Scientist: The target is a DUF493 domain-containing protein from Flavobacteriales, possibly just one domain of it, and the binder is a nanobody.

The target sequence is: MTELSDKERMRKQLDATHKWPCEFMFKFIVPKGNENEAALRAIFGQKAKLQMKESSTGKYKSFTILDRVKSADEVFSRYGAASQIPGIISL

The starting nanobody, numbered sequentially rather than by an antibody scheme, is: EVQLVESGGGLVQPGGSLTLSCAASGFTVSSNAMAWYRQAPGKKRELVAFITRDGDTDYMDSVKGRFTISRDNAKNSVYLQMNSLRAEDTAVYYCAADINRYGLLSWGQGTLVTVSS

What does the site look like?

Colleague: The target offers a helical patch around Met10, Leu14 and Phe76, a polar stretch from Ser55 to Tyr60, and a greasy surface comprising Ile29, Ile89 and the terminal Leu91. The nanobody's CDR3 loop reaches the helices and tail, while CDR2 meets the polar stretch. All structures and binding verdicts here are computed, not measured.

Scientist: Does a nanobody with methionine in place of both Ala35 and Asp98, and valine in place of Leu104, retain, exceed or fall short of the starting binding?

Colleague: It falls short in the predictions. Originally, Ala35 rests against target Leu91, Asp98 against target Ile89, and Leu104 against target Met10 and Leu14. The variant cannot be placed reliably, so its contacts offer no explanation. The start remains the running best.

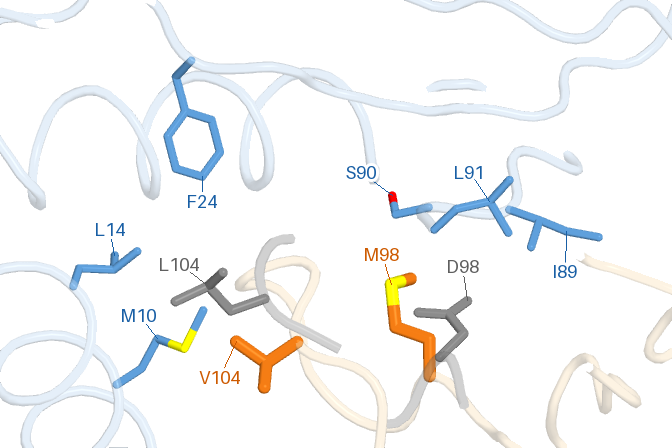
Methionine in place of Asp98 and valine in place of Leu104, with old side chains gray, new ones orange, and target residues including Met10, Leu14 and Ile89 blue. In every panel, a dashed line is a polar contact in that particular model; the discussion ignores those that don't recur across predictions.

Scientist: Do histidine in place of Asn32, lysine in place of Arg53 and proline in place of Arg101 improve binding?

Colleague: Yes, a predicted improvement, and this becomes the running best. Binder positions 32 and 53 make no lasting contact before or after. Arg101 grazes target Tyr79 and Gly80, and proline also brushes target Glu3 and Ser83. Such faint contacts don't explain the gain.

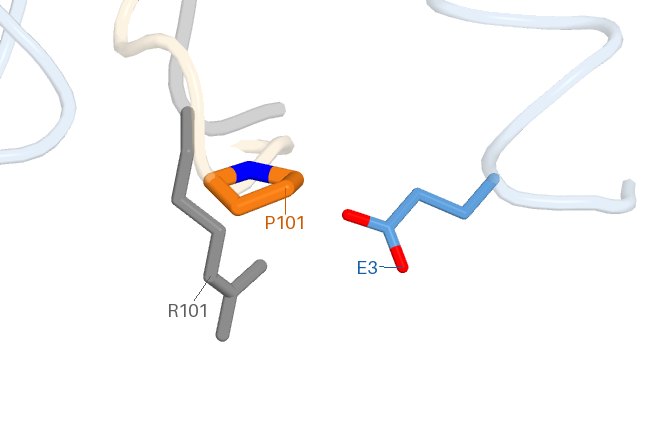
Proline in place of Arg101, beside target Glu3.

Scientist: Do tryptophan in place of Phe50, phenylalanine in place of Tyr102 and arginine in place of Ser106 make it stickier?

Colleague: No, less sticky as modelled. Tryptophan keeps target Ile29 but trades target Tyr60 and Ile89 for Ser55 and Leu91. Phenylalanine preserves the helical packing but, lacking a hydroxyl, loses the hydrogen bond to target Glu3. Binder position 106 stays unengaged, and Leu104 leaves target Leu14.

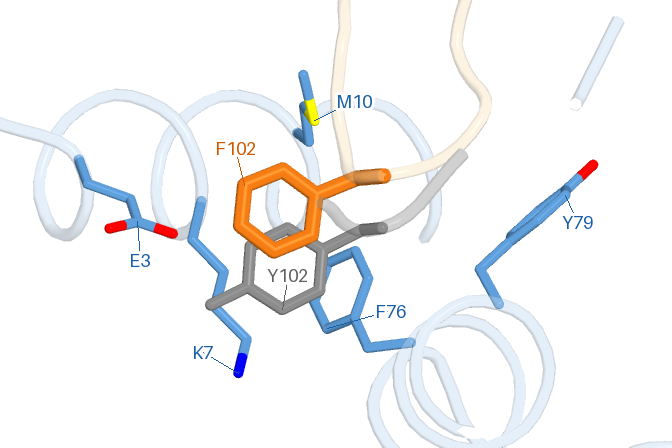
Phenylalanine in place of Tyr102, with target Glu3, Lys7 and Phe76.

Scientist: Explain briefly how phenylalanine in place of Tyr59 and tyrosine in place of Asp98 change binding.

Colleague: They sharply erode predicted binding, leaving no dependable pose. Tyr59 holds target Ser56 through its backbone, which phenylalanine could also do. Asp98 fits against target Ile89 and Ser90, so I suspect a bulky ring suits that spot poorly, though neither edit is isolated.

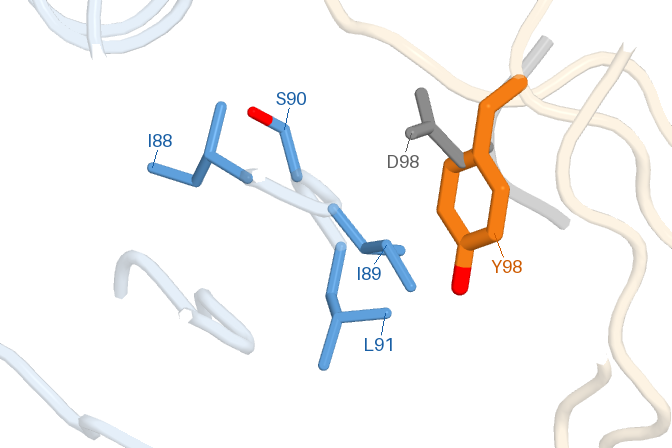
Tyrosine in place of Asp98, with target Ile89, Ser90 and Leu91.

Scientist: Take tyrosine in place of His32, serine in place of Asn100 and glycine in place of Leu104. Is the effect on affinity positive, negative or null?

Colleague: Negative, by prediction. Leu104 nestles among target Met10, Leu14, Val75, Phe76 and Tyr79, whereas glycine only skims Met10 and Tyr79. Serine also loosens contact with target Met10, and binder position 32 remains uninvolved. Lost hydrophobic packing is a plausible cause.

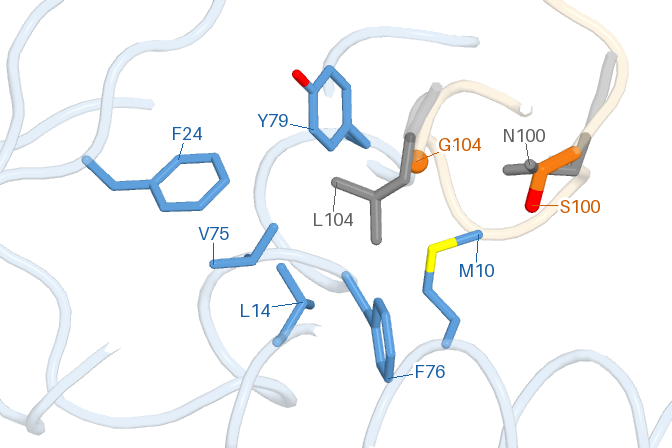
Glycine in place of Leu104 and serine in place of Asn100, with target Met10, Leu14 and Tyr79.

Scientist: Could tyrosine in place of Asp56 and methionine in place of Asp98 weaken the interaction?

Colleague: Yes, they are expected to weaken it greatly, and no credible complex emerges. Asp56 makes a salt bridge with target Lys59 and a hydrogen bond to target Tyr60, and neutral tyrosine cannot replace that charge pairing. Methionine also removes a polar group beside target Ser90.

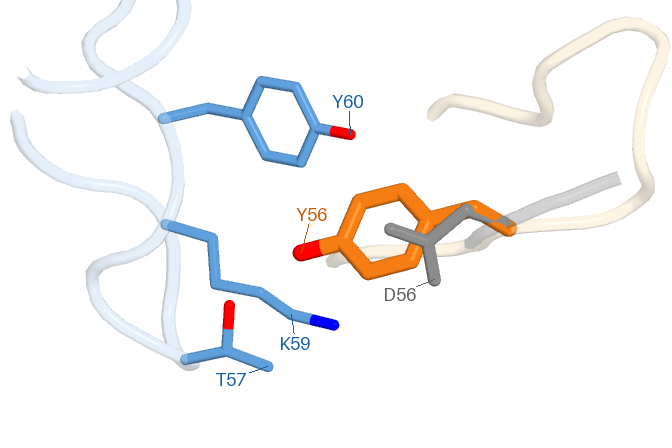
Tyrosine in place of Asp56, overlaid on the earlier pose, with target Lys59 and Tyr60.

Scientist: With lysine in place of Ala33, threonine in place of Asp58 and valine in place of Asn100, does binding match, exceed or fall short of the running best?

Colleague: It is predicted to fall far short, without a reliable pose. Ala33 sits against target Ile89, Asn100 against target Met10, and Asp58 hydrogen-bonds to target Ser55, Ser56 and Thr57. Disturbing those bonds, or putting a charge against isoleucine, could be responsible.

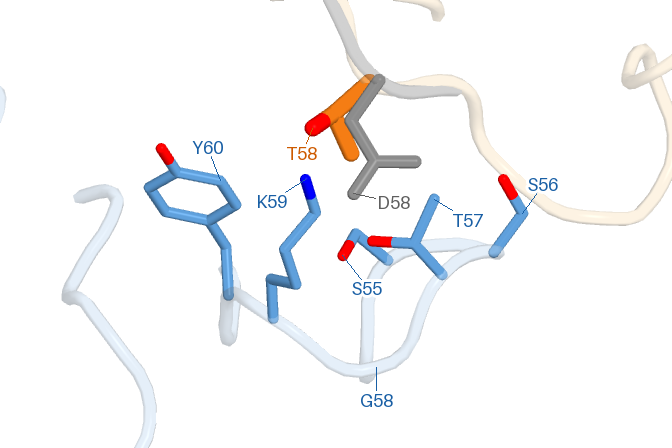
Threonine in place of Asp58, overlaid on the earlier pose, with target Ser55, Ser56 and Thr57.

Scientist: Are glycine in place of Asp58 and leucine in place of Tyr102 an improvement?

Colleague: No, a computed regression, and the nanobody shifts. Glycine gives up aspartate's hydrogen bonds and merely grazes target Ser56. Leucine keeps target Lys7 but loses target Glu3 and Phe76. Either loss could matter.

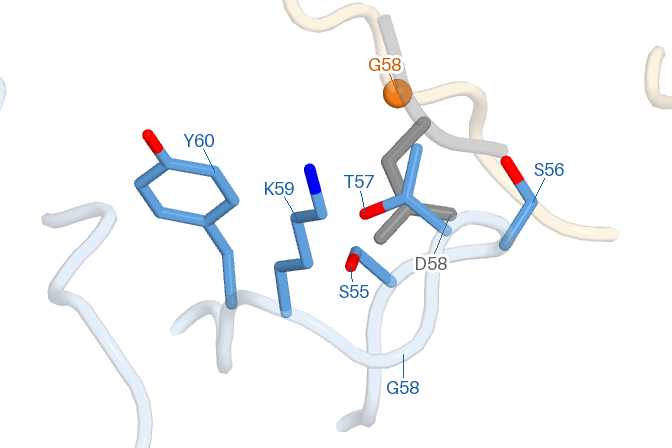
Glycine in place of Asp58, with target Ser55, Ser56 and Thr57.

Scientist: Is the nanobody stickier with glycine in place of Asp54 and alanine in place of Leu105?

Colleague: Yes, stickier by prediction, and both edits join the running best. Binder position 54 has no persistent contact either way, and alanine still meets target Leu91. The contacts don't account for the gain: binder Arg45 even loses its backbone bond to target Lys27, and Leu104 its contact with target Phe76.

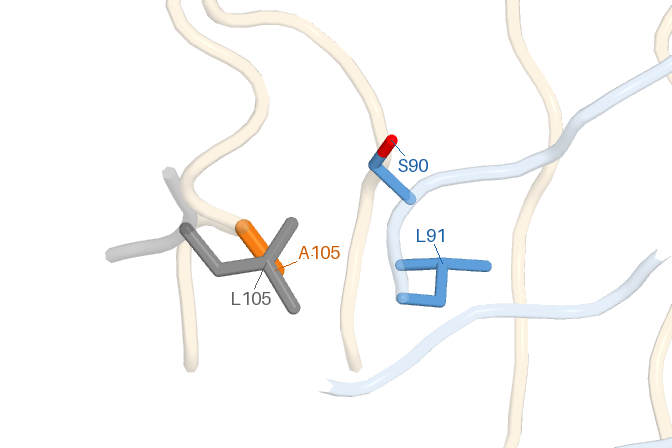
Alanine in place of Leu105, with target Ser90 and Leu91.

Scientist: How do asparagine in place of Tyr59, glutamine in place of Asp98 and aspartate in place of Ile99 change binding?

Colleague: They boost predicted binding, giving a new running best. Asparagine keeps the backbone bonds to target Ser56 and adds a side-chain bond, while the backbones of binder Met60 and Asp61 also engage that serine and Asp58 releases it. Glutamine preserves aspartate's contacts along the target's tail, including the bond to Ser90's backbone. Binder position 99 stays unengaged. The reworked bonding around the serine may help, but the edits come together.

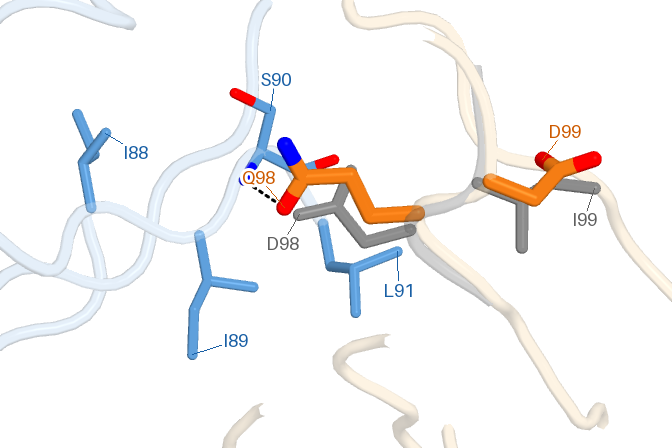
Glutamine in place of Asp98 and aspartate in place of Ile99, with target Ile89, Ser90 and Leu91.

Scientist: Is the effect of valine in place of Ala97, tryptophan in place of Tyr102 and glutamine in place of Gly103 positive, negative or null?

Colleague: Negative for modelled affinity. Valine, like alanine, hardly reaches target Leu91, and glutamine adds packing against target Tyr79 and Ser90. Tryptophan still covers the helices but loses the bond to target Glu3's backbone. Extra packing apparently isn't enough.

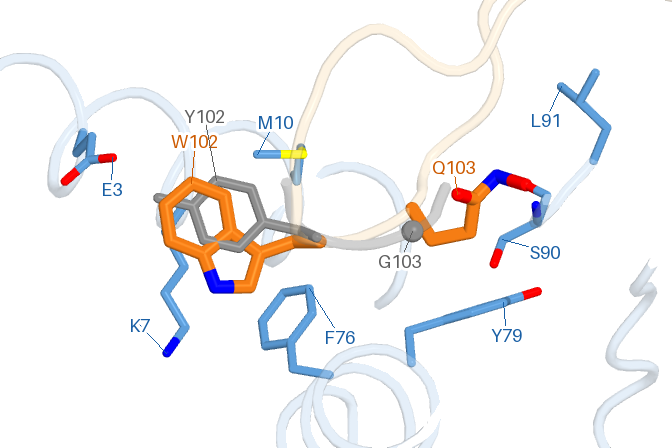
Tryptophan in place of Tyr102 and glutamine in place of Gly103, with target Glu3, Tyr79 and Ser90.

Scientist: Could proline in place of Asp56, tyrosine in place of Gln98 and glutamate in place of Leu104 weaken binding?

Colleague: Yes, the predicted weakening is large. Proline forfeits the salt bridge to target Lys59, and tyrosine loses target Ile89 and Ser90, keeping only Leu91. Glutamate gains a salt bridge to target Arg9 but abandons target Leu14, so the new charge pair doesn't seem to compensate.

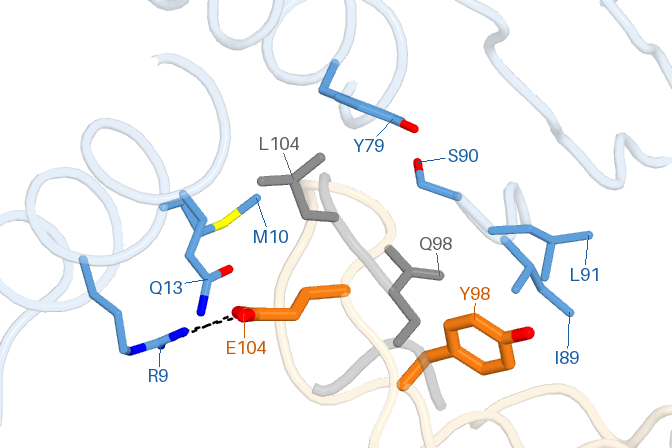
Glutamate in place of Leu104 and tyrosine in place of Gln98, with target Arg9, Met10 and Leu91.

Scientist: Does a design with tryptophan in place of Phe50, phenylalanine in place of Thr52 and tyrosine in place of Asn59 match, exceed or fall short of the running best?

Colleague: Its computed binding falls far short. Tryptophan loses target Tyr60, while phenylalanine meets target Tyr60 and Ile89 just as threonine does. Target Ser56 loses its bonds to the asparagine side chain and binder Met60's backbone, which may contribute.

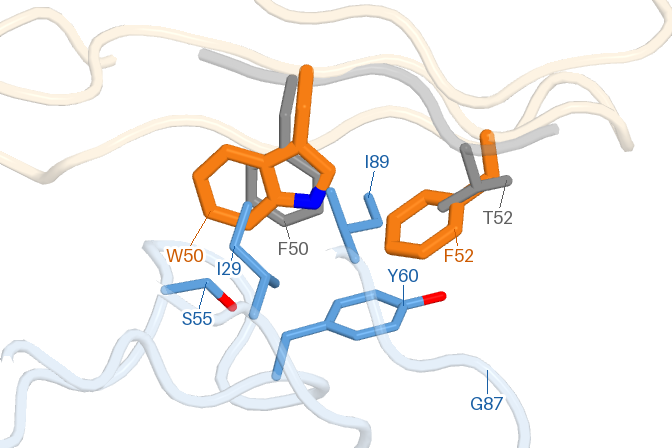
Tryptophan in place of Phe50 and phenylalanine in place of Thr52, with target Ile29, Tyr60 and Ile89.

Scientist: Does binding improve with tyrosine in place of Asn59, aspartate in place of Gln98 and leucine in place of Ala105?

Colleague: No, a large predicted regression. These restore starting residues. Leucine regains packing against target Leu91, and aspartate keeps the bond to target Ser90 but packs less against it. Binder position 59's side chain and Met60 again lose their bonds to target Ser56, suggesting that this network matters.

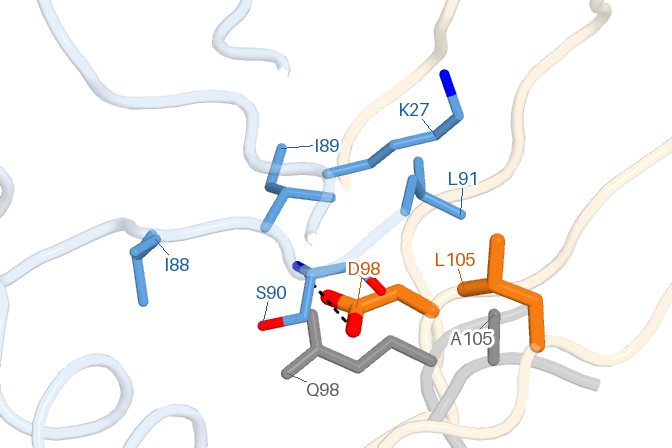
Aspartate in place of Gln98 and leucine in place of Ala105, with target Ile89, Ser90 and Leu91.

Scientist: Do tyrosine in place of Asn59 and leucine in place of both Tyr102 and Ala105 make it stickier?

Colleague: No, far less sticky in the predictions, with no settled placement. The edits remove the amide that bonds to target Ser56 and the ring lying against target Lys7, Met10 and Phe76. Their shares of the loss, and that of enlarging Ala105, can't be separated.

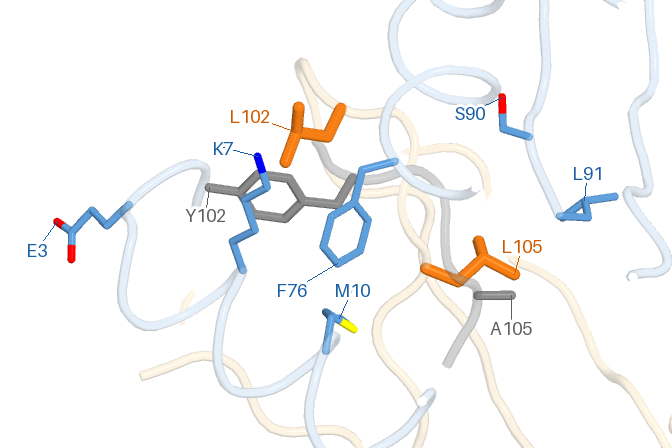
Leucine in place of both Tyr102 and Ala105, with target Lys7, Phe76 and Leu91.

Scientist: Briefly, what do valine in place of Phe50, tyrosine in place of the binder's Thr57 and tryptophan in place of Tyr102 do to binding?

Colleague: They erode it, as modelled. Valine keeps target Ile29 but no longer reaches target Ser55 or Tyr60. Tryptophan adds target Asp6 but loses the bond to target Glu3. These losses may outweigh a new backbone bond from binder Tyr57 to target Lys59.

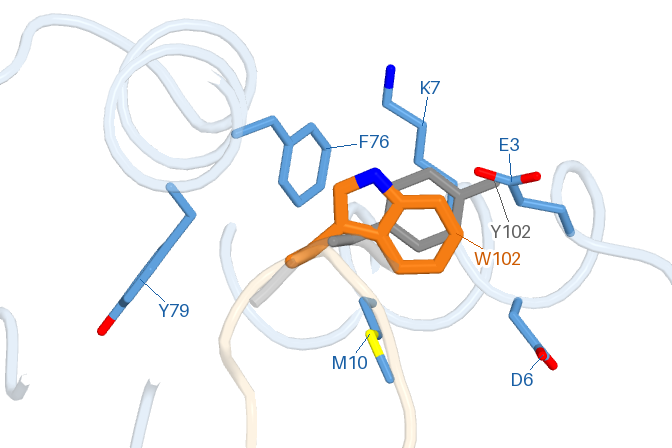
Tryptophan in place of Tyr102, with target Glu3, Asp6 and Phe76.

Scientist: Are tyrosine in place of Asp58 and methionine in place of Gly103 positive, negative or null for affinity?

Colleague: Strongly negative by prediction, and the pose becomes uncertain. Asp58 bonds to target Ser55 and Thr57, a role a large ring probably cannot fill. Gly103 only brushes target Tyr79 and Ser90, and methionine's part is unclear.

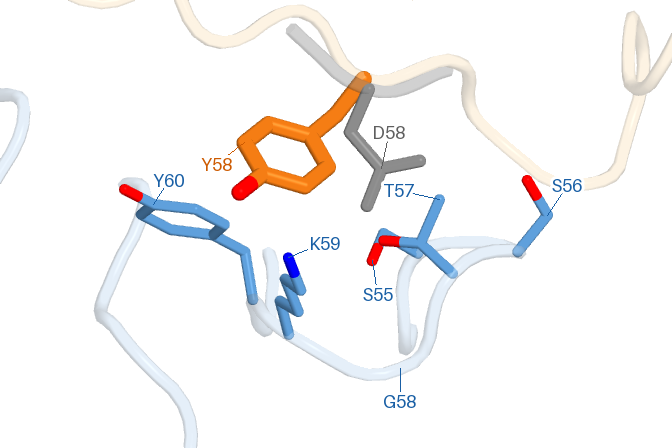
Tyrosine in place of Asp58, with target Ser55, Ser56 and Thr57.

Scientist: Could valine in place of Phe50, methionine in place of Asp56 and leucine in place of Asn59 weaken the interaction?

Colleague: Yes, severe weakening is expected, with no trustworthy pose. Methionine cannot form the salt bridge to target Lys59, nor leucine the side-chain bond to target Ser56, and valine offers less surface than the ring. Greasy replacements probably suit this polar stretch poorly.

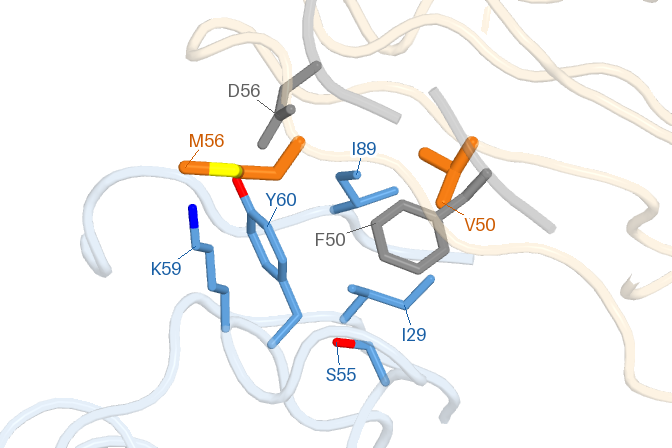
Valine in place of Phe50 and methionine in place of Asp56, with target Ile29, Lys59 and Tyr60.

Scientist: Which design is best overall?

Colleague: The one carrying His32, Lys53, Gly54, Asn59, Gln98, Asp99, Pro101 and Ala105. Its predicted binding is far better than the start's, and its interface is modelled with confidence.

Its sequence is: EVQLVESGGGLVQPGGSLTLSCAASGFTVSSHAMAWYRQAPGKKRELVAFITKGGDTDNMDSVKGRFTISRDNAKNSVYLQMNSLRAEDTAVYYCAAQDNPYGLASWGQGTLVTVSS

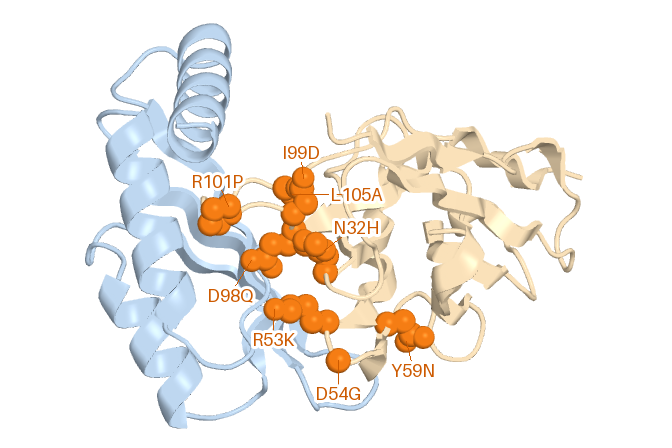
The whole final complex, with the target pale blue, the binder pale orange, and side chains that differ from the start as orange spheres.

Scientist: So what does this target want from a binder?

Colleague: The predictions favor compact polar side chains along the target's polar stretch: binder Asp56 for target Lys59, Asp58 for target Ser55 and Thr57, and Asn59 for target Ser56. Nearby, they favor binder Phe50 spanning target Ile29 and Tyr60. The target's tail is held by binder Ala33, Tyr37, Thr52 and Gln98, which together supply packing and hydrogen bonds to its backbone. At the helices, the preference is for binder Tyr102, offering both ring and hydroxyl, and hydrophobic Leu104 against target Met10 and Leu14.

Because the edits come in groups, individual preferences are inferences. Still, the predictions disfavor designs that remove the binder's aspartates at 56 or 58, resize Phe50, replace Asn59 or Tyr102, put methionine or tyrosine at 98, or make Leu104 smaller or charged.